# Mutations in a minibinder against a YcnI-like domain-containing protein

The target was a YcnI-like domain-containing protein from Hyphomicrobiales.

Target sequence: MRNLKFGVQTFLGAAALIVPLCAQAHVSLDNKEVRAGSTVKFVLVVPHGCAGSPTIALKVALPPELAEIKPQPKPGWLLTSKVEEKRVAAADAEIDAHGGHGAEIREITWSEGKLDDAHYDEFVFRAKVRDSIPASEIFVPVVQQCESGTQRWIEVPQSDRTASELKYPAPSVKIRPGP

Starting binder sequence: MTPAEREARETLRLVIESEEVVMANPKFAGMSAFLVYARAILLGADLPDPEQRREIREAKAALERFLRRARQ

Folding the sequences together gives this model.
């Protein structure tokens, strides 16, 4: 009689459980994950209006994990951005404060458009994911303005609440380490 | 400038200052999620509705407390 001690493998059935990444009712990022140090096309998905009312503006807050922001113009929409001068340590004081290198887009607005509630659309920007951010997830808060009403996708997990407990979560994407 | 606009601008200044403090001292890294939220409630703050005004006021107070504590 032979004892087969090597033939029993523990199968991790959890590997077959793929969490759906499509936030069908929410404004979300179509990106599933991004790599630190890469330049990425971020795709914000707007699946419907506010309680049936058409979307007329989308305002986006850019988190510190993202740099070198370039929003995509959208036909029929006015595109504006707010910039902030990034403060630098004394050791980096030689960086020109008037140049684009020290200025960072912190808010994007697409406005004066109309996206019917029955339609779907995407709002796109390119950005570099910073190399040395300790965070494992990027949050991109969004305010969706409609002809009637406003939906604010701005909730971020705190120590006392998990992502699944949020009613109106900020769009997010996971960060993977760079090469 | 309306009082609501002034409060929003003051709150943004406190957010920026708080971000600098967190960047300079890792012991405050726990504030990072709140600072993302604080920027989010300032979206469209040039014409804030009543709930946004309340959120801005509450965030401003929290940031003032944080900065006082950070100074010791």
């Amino acid at each position: 009689m032979r004892n087969l001690k090597f033939g029993v493998q523990t199968f991790l059935g959890a590997a077959a459980l793929i969490v759906p990444l499509c936030a069908q009712a929410h404004v979300s990022l179509d990106n599933k994950e991004v790599r630190a140090g890469s330049t990425v096309k971020f795709v914000l998905v707007v699946p419907h209006g506010c309680a049936g009312s058409p979307t007329i503006a989308l305002k986006v807050a850019l988190p510190p994990e993202l740099a070198e922001i370039k929003p995509q113009p959208k036909p029929g929409w006015l595109l504006t951005s707010k910039v902030e001068e990034k403060r630098v340590a004394a050791a980096d004081a030689e960086i020109d404060a008037h140049g684009g290198h020290g200025a960072e887009i912190r808010e994007i607005t697409w406005s004066e458009g109309k996206l019917d509630d029955a339609h779907y659309d995407e709002f796109v920007f390119r950005a570099k994911v910073r190399d040395s951010i300790p965070a494992s997830e990027i949050f991109v808060p969004v305010v969706q303005q409609c002809e009637s009403g406003t939906q604010r996708w701005i909730e971020v997990p705190q120590s006392d609440r998990t992502a699944s407990e949020l009613k109106y979560p900020a769009p997010s994407v996971k960060i993977r380490p760079g090469p | 400038m309306t009082p609501a606009e002034r409060e929003a601008r003051e709150t943004l200044r406190l957010v920026i200052e708080s971000e600098e403090v967190v960047m300079a001292n890792p012991k405050f890294a726990g504030m990072s999620a709140f600072l993302v939220y604080a920027r989010a409630i300032l979206l469209g703050a040039d014409l804030p509705d009543p709930e946004q005004r309340r959120e801005i006021r509450e965030a401003k107070a929290a940031l003032e407390r944080f900065l006082r504590r950070a100074r010791q």

All structures and effects on binding described here came from computation, and none was measured experimentally.

## Binder positions 43 and 40 against the target's strands

The first trial was Leu43Gln, and per the model, binding moved sharply downward relative to the reference (the best design so far, here the starting binder). Leu43, in a binder loop, had nestled against the target's Lys59, Val60, Ala61, Glu107, Val142 and Val143. Glutamine kept only Ala61 and Glu107, hydrogen-bonding to the latter, and the binder shifted, bringing its Ala29 and Ala33 onto the target. A polar amide probably suited this largely nonpolar patch poorly.

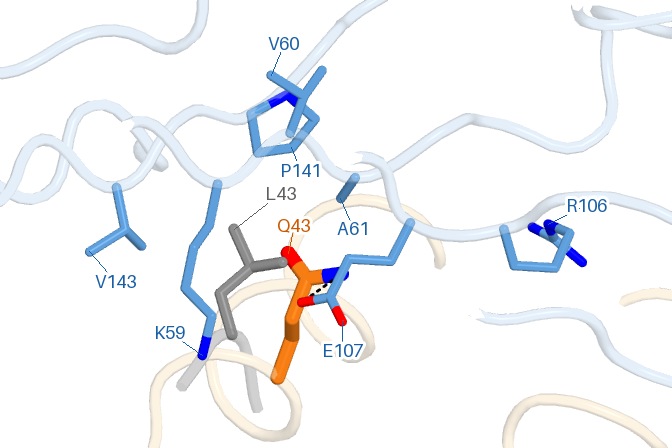
Leu43Gln, with the old side chain in gray, the new one in orange, and target residues including Lys59, Ala61, Glu107 and Val143 in blue. In every panel, a dashed line is a polar contact in that particular model; some don't hold up in repeat predictions, and the text doesn't count them.

Ala40Leu brought a large decline in predicted affinity from the reference. Ala40, on binder helix 2, had rested against the target's Pro141 and Ile154, and with leucine there the binder could not be placed reliably. The helix may have lain too close to the target to accommodate more than a methyl group.

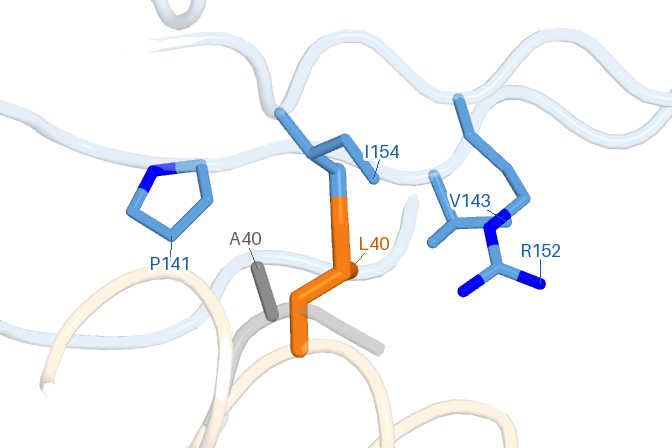
Ala40Leu beside target Pro141, Val143, Arg152 and Ile154.

## Helix 1 at target Glu84

For the Ile16Thr variant, the computed strength of binding persisted, and the reference was retained. Ile16, on binder helix 1, had leaned on the target's Glu84, which the smaller, more polar threonine only grazed. That packing therefore seemed to contribute little.

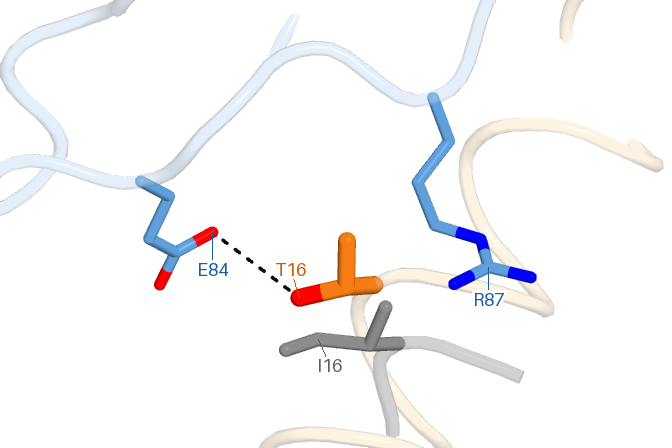
Ile16Thr with target Glu84 and Arg87.

## Helix 2 and the loop that follows it

The Leu43Ile substitution greatly reduced predicted affinity for the target. Leucine's contacts with the target strands around Ala61 and Val143 gave way to a complex with no dependable arrangement. Isoleucine is as large and as nonpolar as leucine but branches closer to the backbone, which suggested that shape mattered here as well as hydrophobicity.

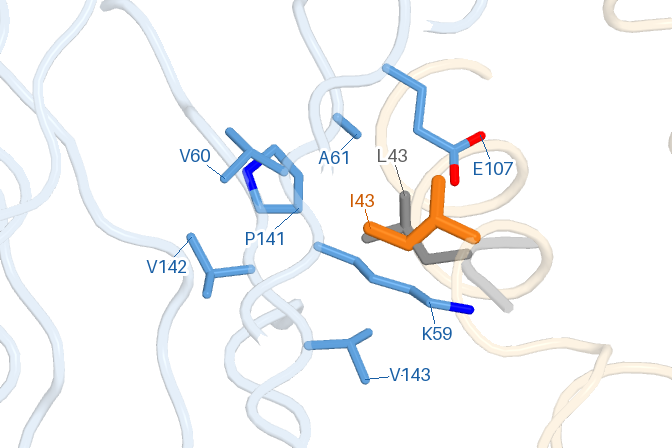
Leu43Ile among target Lys59, Val60, Ala61, Glu107, Val142 and Val143.

Arg39Leu was worth a look, because it severely impaired modelled binding. Arg39, on binder helix 2, had formed a salt bridge with the target's Glu84 while lying near the like-charged target Arg106. Leucine removed both the attraction and the possible repulsion, and no trustworthy complex emerged. A long, polar side chain may have suited these charged surroundings better, though the trial did not single out the salt bridge as the cause.

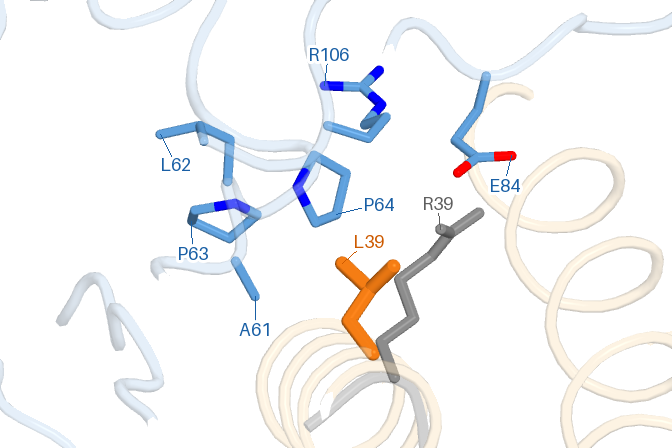
Arg39Leu near target Ala61, Pro64, Glu84 and Arg106.

According to the model, binding after Val36Trp fell far below that of the reference. Val36, on binder helix 2, had touched the target's Pro141. Tryptophan instead reached target Pro63, Glu65, Ile138 and Phe139, and the binder moved, with its Leu43 picking up Pro141. Despite its wider reach, the bulky ring probably pushed the helix out of a better fit.

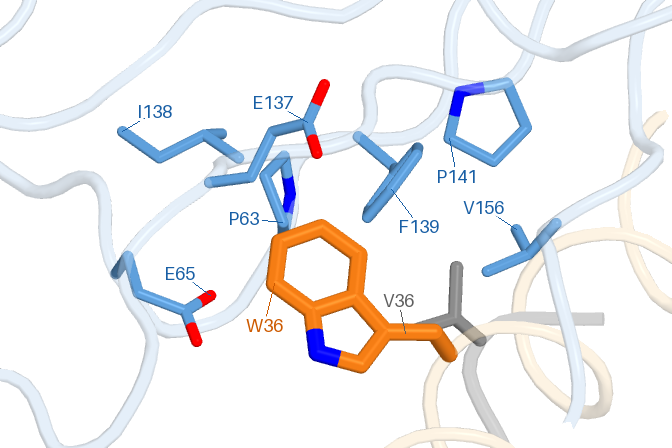
Val36Trp with target Pro63, Glu65, Ile138, Phe139 and Pro141.

With Ala33Asn, computed affinity showed a steep decline from the reference. Ala33, on binder helix 2, had only brushed the target's Val156 and Pro157, whereas asparagine pressed against Val156 and hydrogen-bonded to the Pro157 backbone. The binder also shifted: its Glu19 and Met23 met target Pro64, but its Ile16 left target Glu84 and its Glu55 lost a salt bridge to target Arg152. The rearrangement apparently cost more than the new hydrogen bond returned.

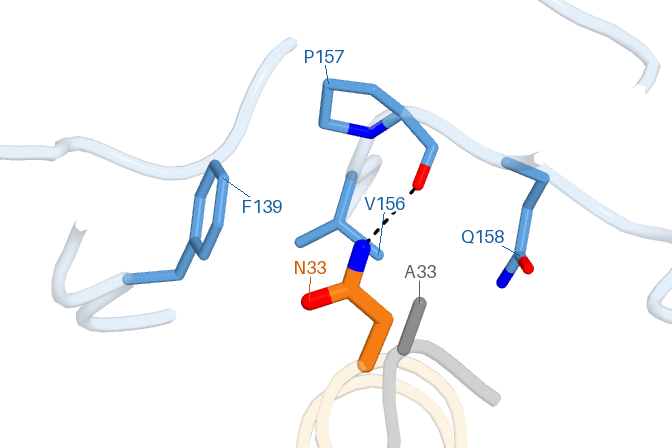
Ala33Asn beside target Phe139, Val156, Pro157 and Gln158.

For the Ala40Val variant, the predicted strength of binding shrank drastically. Alanine had fitted against the target's Pro141 and Ile154, but valine left the binder's placement uncertain, as leucine had. Even this modest enlargement seemed to exceed the available room, and valine's low helix propensity may have added to the cost.

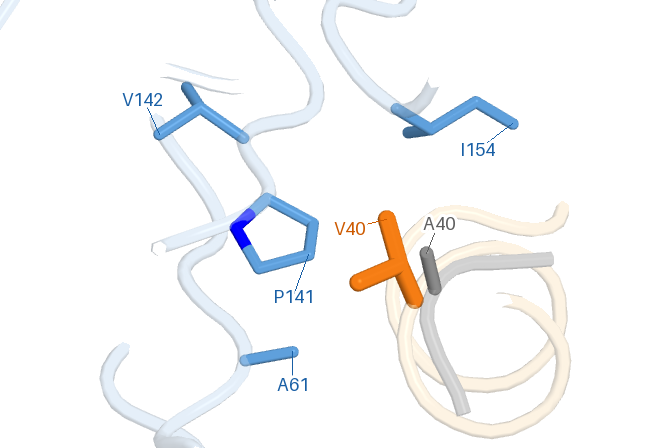
Ala40Val, overlaid on the reference's pose, with target Ala61, Pro141, Val142 and Ile154.

The Val36Ile substitution strongly reduced expected affinity. Valine's contact with the target's Pro141 had no reliable counterpart, since the model did not settle on a binding mode. Isoleucine is larger by just a methylene group, so together with the tryptophan result this pointed to a tight size limit at binder position 36.

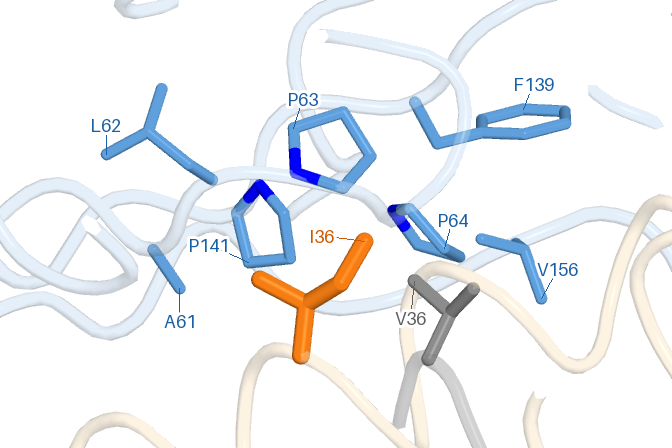
Val36Ile near target Pro63, Phe139, Pro141 and Val156.

## Helix 3 at target Arg152

Glu55Asn deserved a look, because it badly impaired predicted binding. Glu55, on binder helix 3, had formed a salt bridge with the target's Arg152, and the variant yielded no convincing complex. Asparagine is both uncharged and shorter, so either difference could have been responsible.

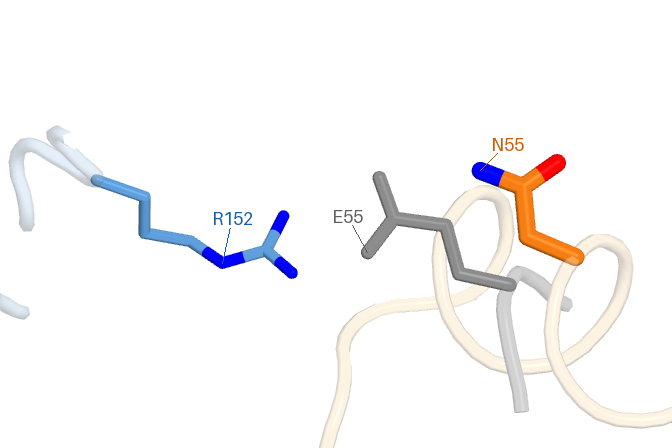
Glu55Asn, overlaid on the reference's pose, with target Arg152.

Per the model, binding after Glu55Gln also moved far downward from the reference. Glutamine has about the reach of glutamate but cannot form a salt bridge with the target's Arg152, and again the binder found no assured position. The negative charge was thus the likelier requirement.

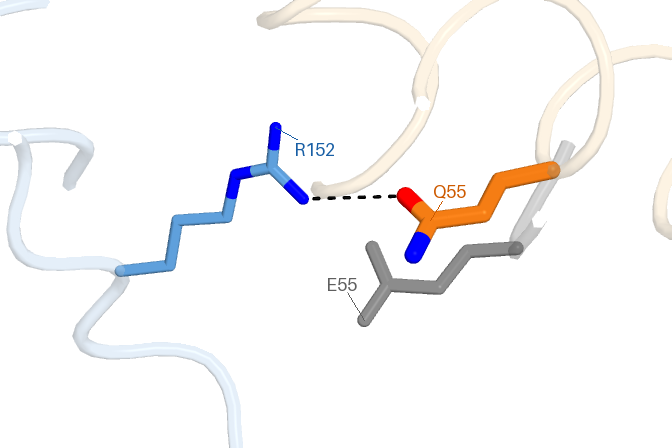
Glu55Gln opposite target Arg152.

## Helix 1 near target Glu84 and Arg106

Ile16Tyr produced no real departure from the reference in predicted affinity and was not carried forward. Tyrosine kept isoleucine's contact with the target's Glu84 and added target Arg106. As the binder shifted, its Arg9 paired with target Glu85 and its Glu19 met target Pro64, while its Glu20 approached the like-charged Glu84 and its Arg39 lost the salt bridge to that residue. Gains and losses may have cancelled, and the Arg39 bridge appeared dispensable in this arrangement.

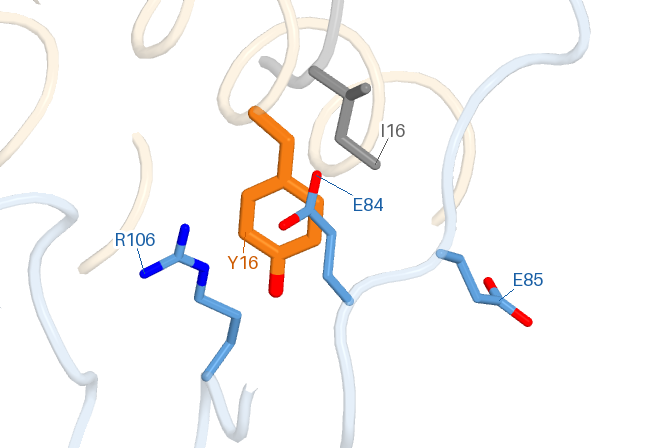
Ile16Tyr with target Glu84, Glu85 and Arg106.

## Around target Pro141, Val143 and Arg152

For the Leu43Pro variant, the modelled strength of binding shrank sharply. No credible complex replaced the one in which leucine had spanned the target's strands from Ala61 to Val143. Proline probably lacked the reach to cover that patch and may also have distorted the binder's loop.

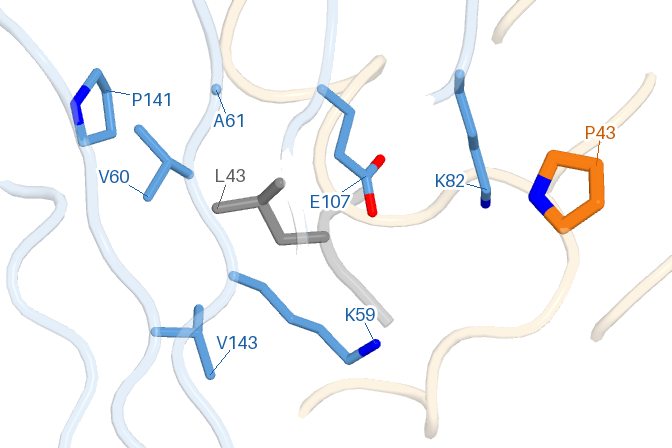
Leu43Pro, overlaid on the reference's pose, with target Lys59, Ala61, Glu107 and Val143.

The Glu55Leu substitution reduced predicted affinity for the target. The salt bridge to target Arg152 disappeared, and leucine found no lasting partner. Elsewhere, binder Leu43 gained a contact with target Pro141 and a backbone hydrogen bond to Arg152, and binder Leu47 met target Gln145. Loss of the charge again fitted the decline, and these new contacts may explain why it was milder than with asparagine or glutamine.

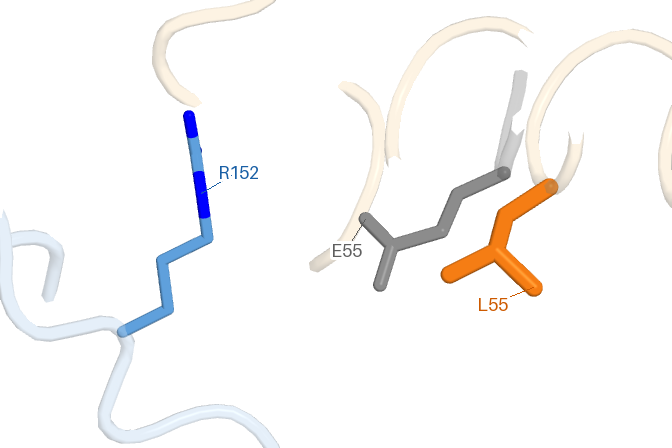
Glu55Leu opposite target Arg152.

Ala40Gly was worth a look, because it greatly improved predicted binding, and the variant became the reference. Alanine had pressed on the target's Pro141 and Ile154, while glycine only skimmed these and Val143. The gains came from its neighbours: binder Val36 reached target Phe139 and Val156, and binder Tyr37 reached Ile154. Removing the methyl group probably let helix 2 settle more closely, outweighing glycine's usual cost to helix stability. That reading also fitted the losses with valine and leucine.

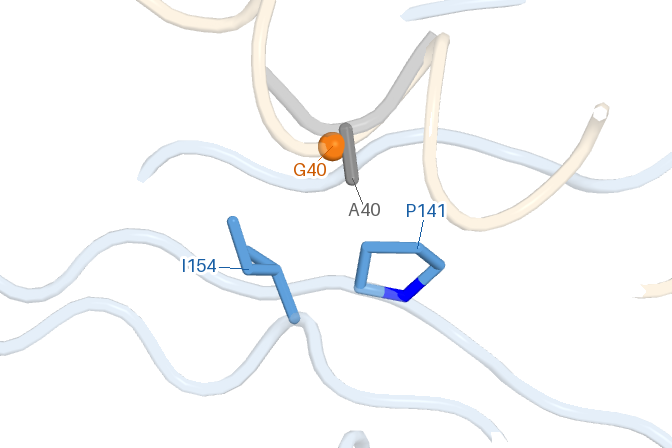
Ala40Gly beside target Pro141 and Ile154.

In the model, adding Leu43Phe to the Gly40 reference moved binding steeply downward, so leucine stayed. Phenylalanine retained the target's Lys59, Val60, Ala61, Glu107 and Val143 but lost Pro141 and Val142, while binder Met23 gained target Pro134. The flat ring may have fitted less snugly, although these modest contact changes did not fully explain so large a drop.

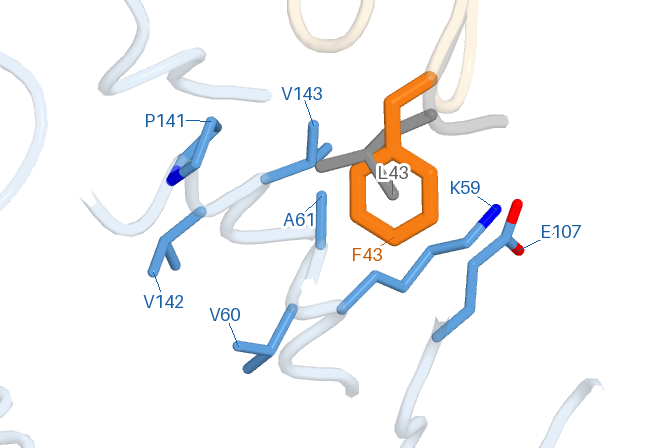
Leu43Phe among target Lys59, Ala61, Glu107, Pro141, Val142 and Val143.

Val36Ala gave an improvement in computed affinity over the reference and was kept along with Gly40. Alanine preserved valine's contacts with the target's Phe139 and Pro141 and gave up Val156. Meanwhile, binder Met23 met target Glu65, binder Ser32 hydrogen-bonded to the same residue, and binder Ala33 settled on Phe139. A smaller side chain plausibly eased the helix into place, consistent with the losses from isoleucine and tryptophan, though alanine was tested only in the presence of Gly40.

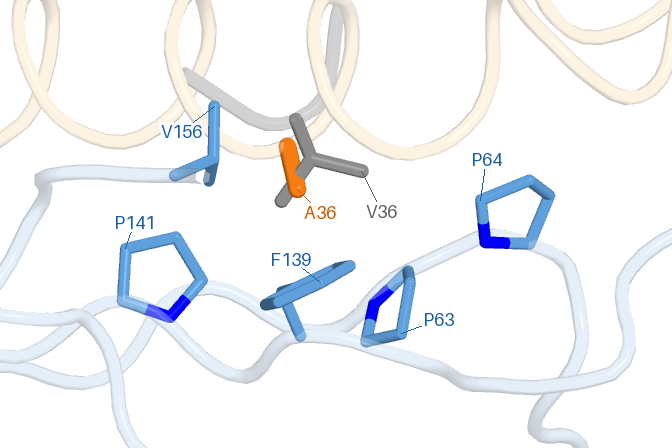
Val36Ala with target Pro63, Pro64, Phe139, Pro141 and Val156.

## The interface as a whole

The best design overall was Val36Ala/Ala40Gly. Its predicted binding was far better than that of the starting binder, and its interface was modelled with confidence.

Final binder sequence: MTPAEREARETLRLVIESEEVVMANPKFAGMSAFLAYARGILLGADLPDPEQRREIREAKAALERFLRRARQ

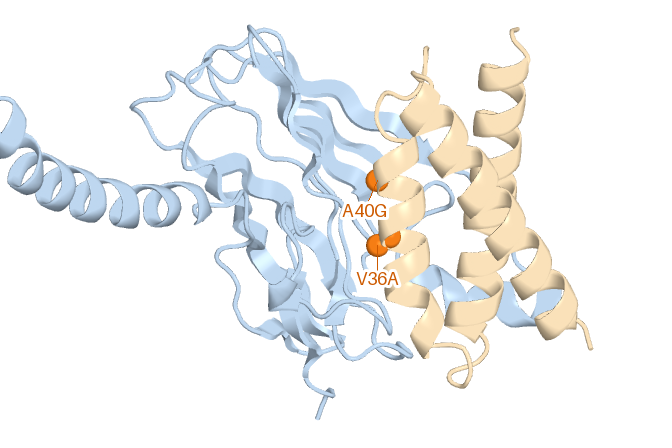
The whole final complex, with the target in pale blue, the binder in pale orange and the side chains that differ from the start as orange spheres.

The predictions favored a binder whose helix 2 presented very small residues to the target surface around Phe139, Pro141 and Ile154: glycine at position 40 and alanine at 36. Around them, binder Ala33 and Tyr37 covered target Phe139, Ile154 and Val156, while binder Met23, Ala29 and Ser32 engaged the target loops bearing Glu65 and Pro134. Of these supporting positions, only 33 was varied.

The model also preferred leucine at binder position 43, against the target strands around Ala61 and Val143, a negatively charged glutamate at 55 for target Arg152, and arginine over leucine at 39, near target Glu84 and Arg106. Binder position 16 was permissive, accepting threonine or tyrosine about as well as isoleucine.

The predictions argued against added bulk at binder positions 36 and 40, asparagine at 33, removal of the charge at 39 or 55, and polar, beta-branched, aromatic or proline replacements for Leu43. On this target they rewarded making room for helix 2 more than extending side chains to reach new partners.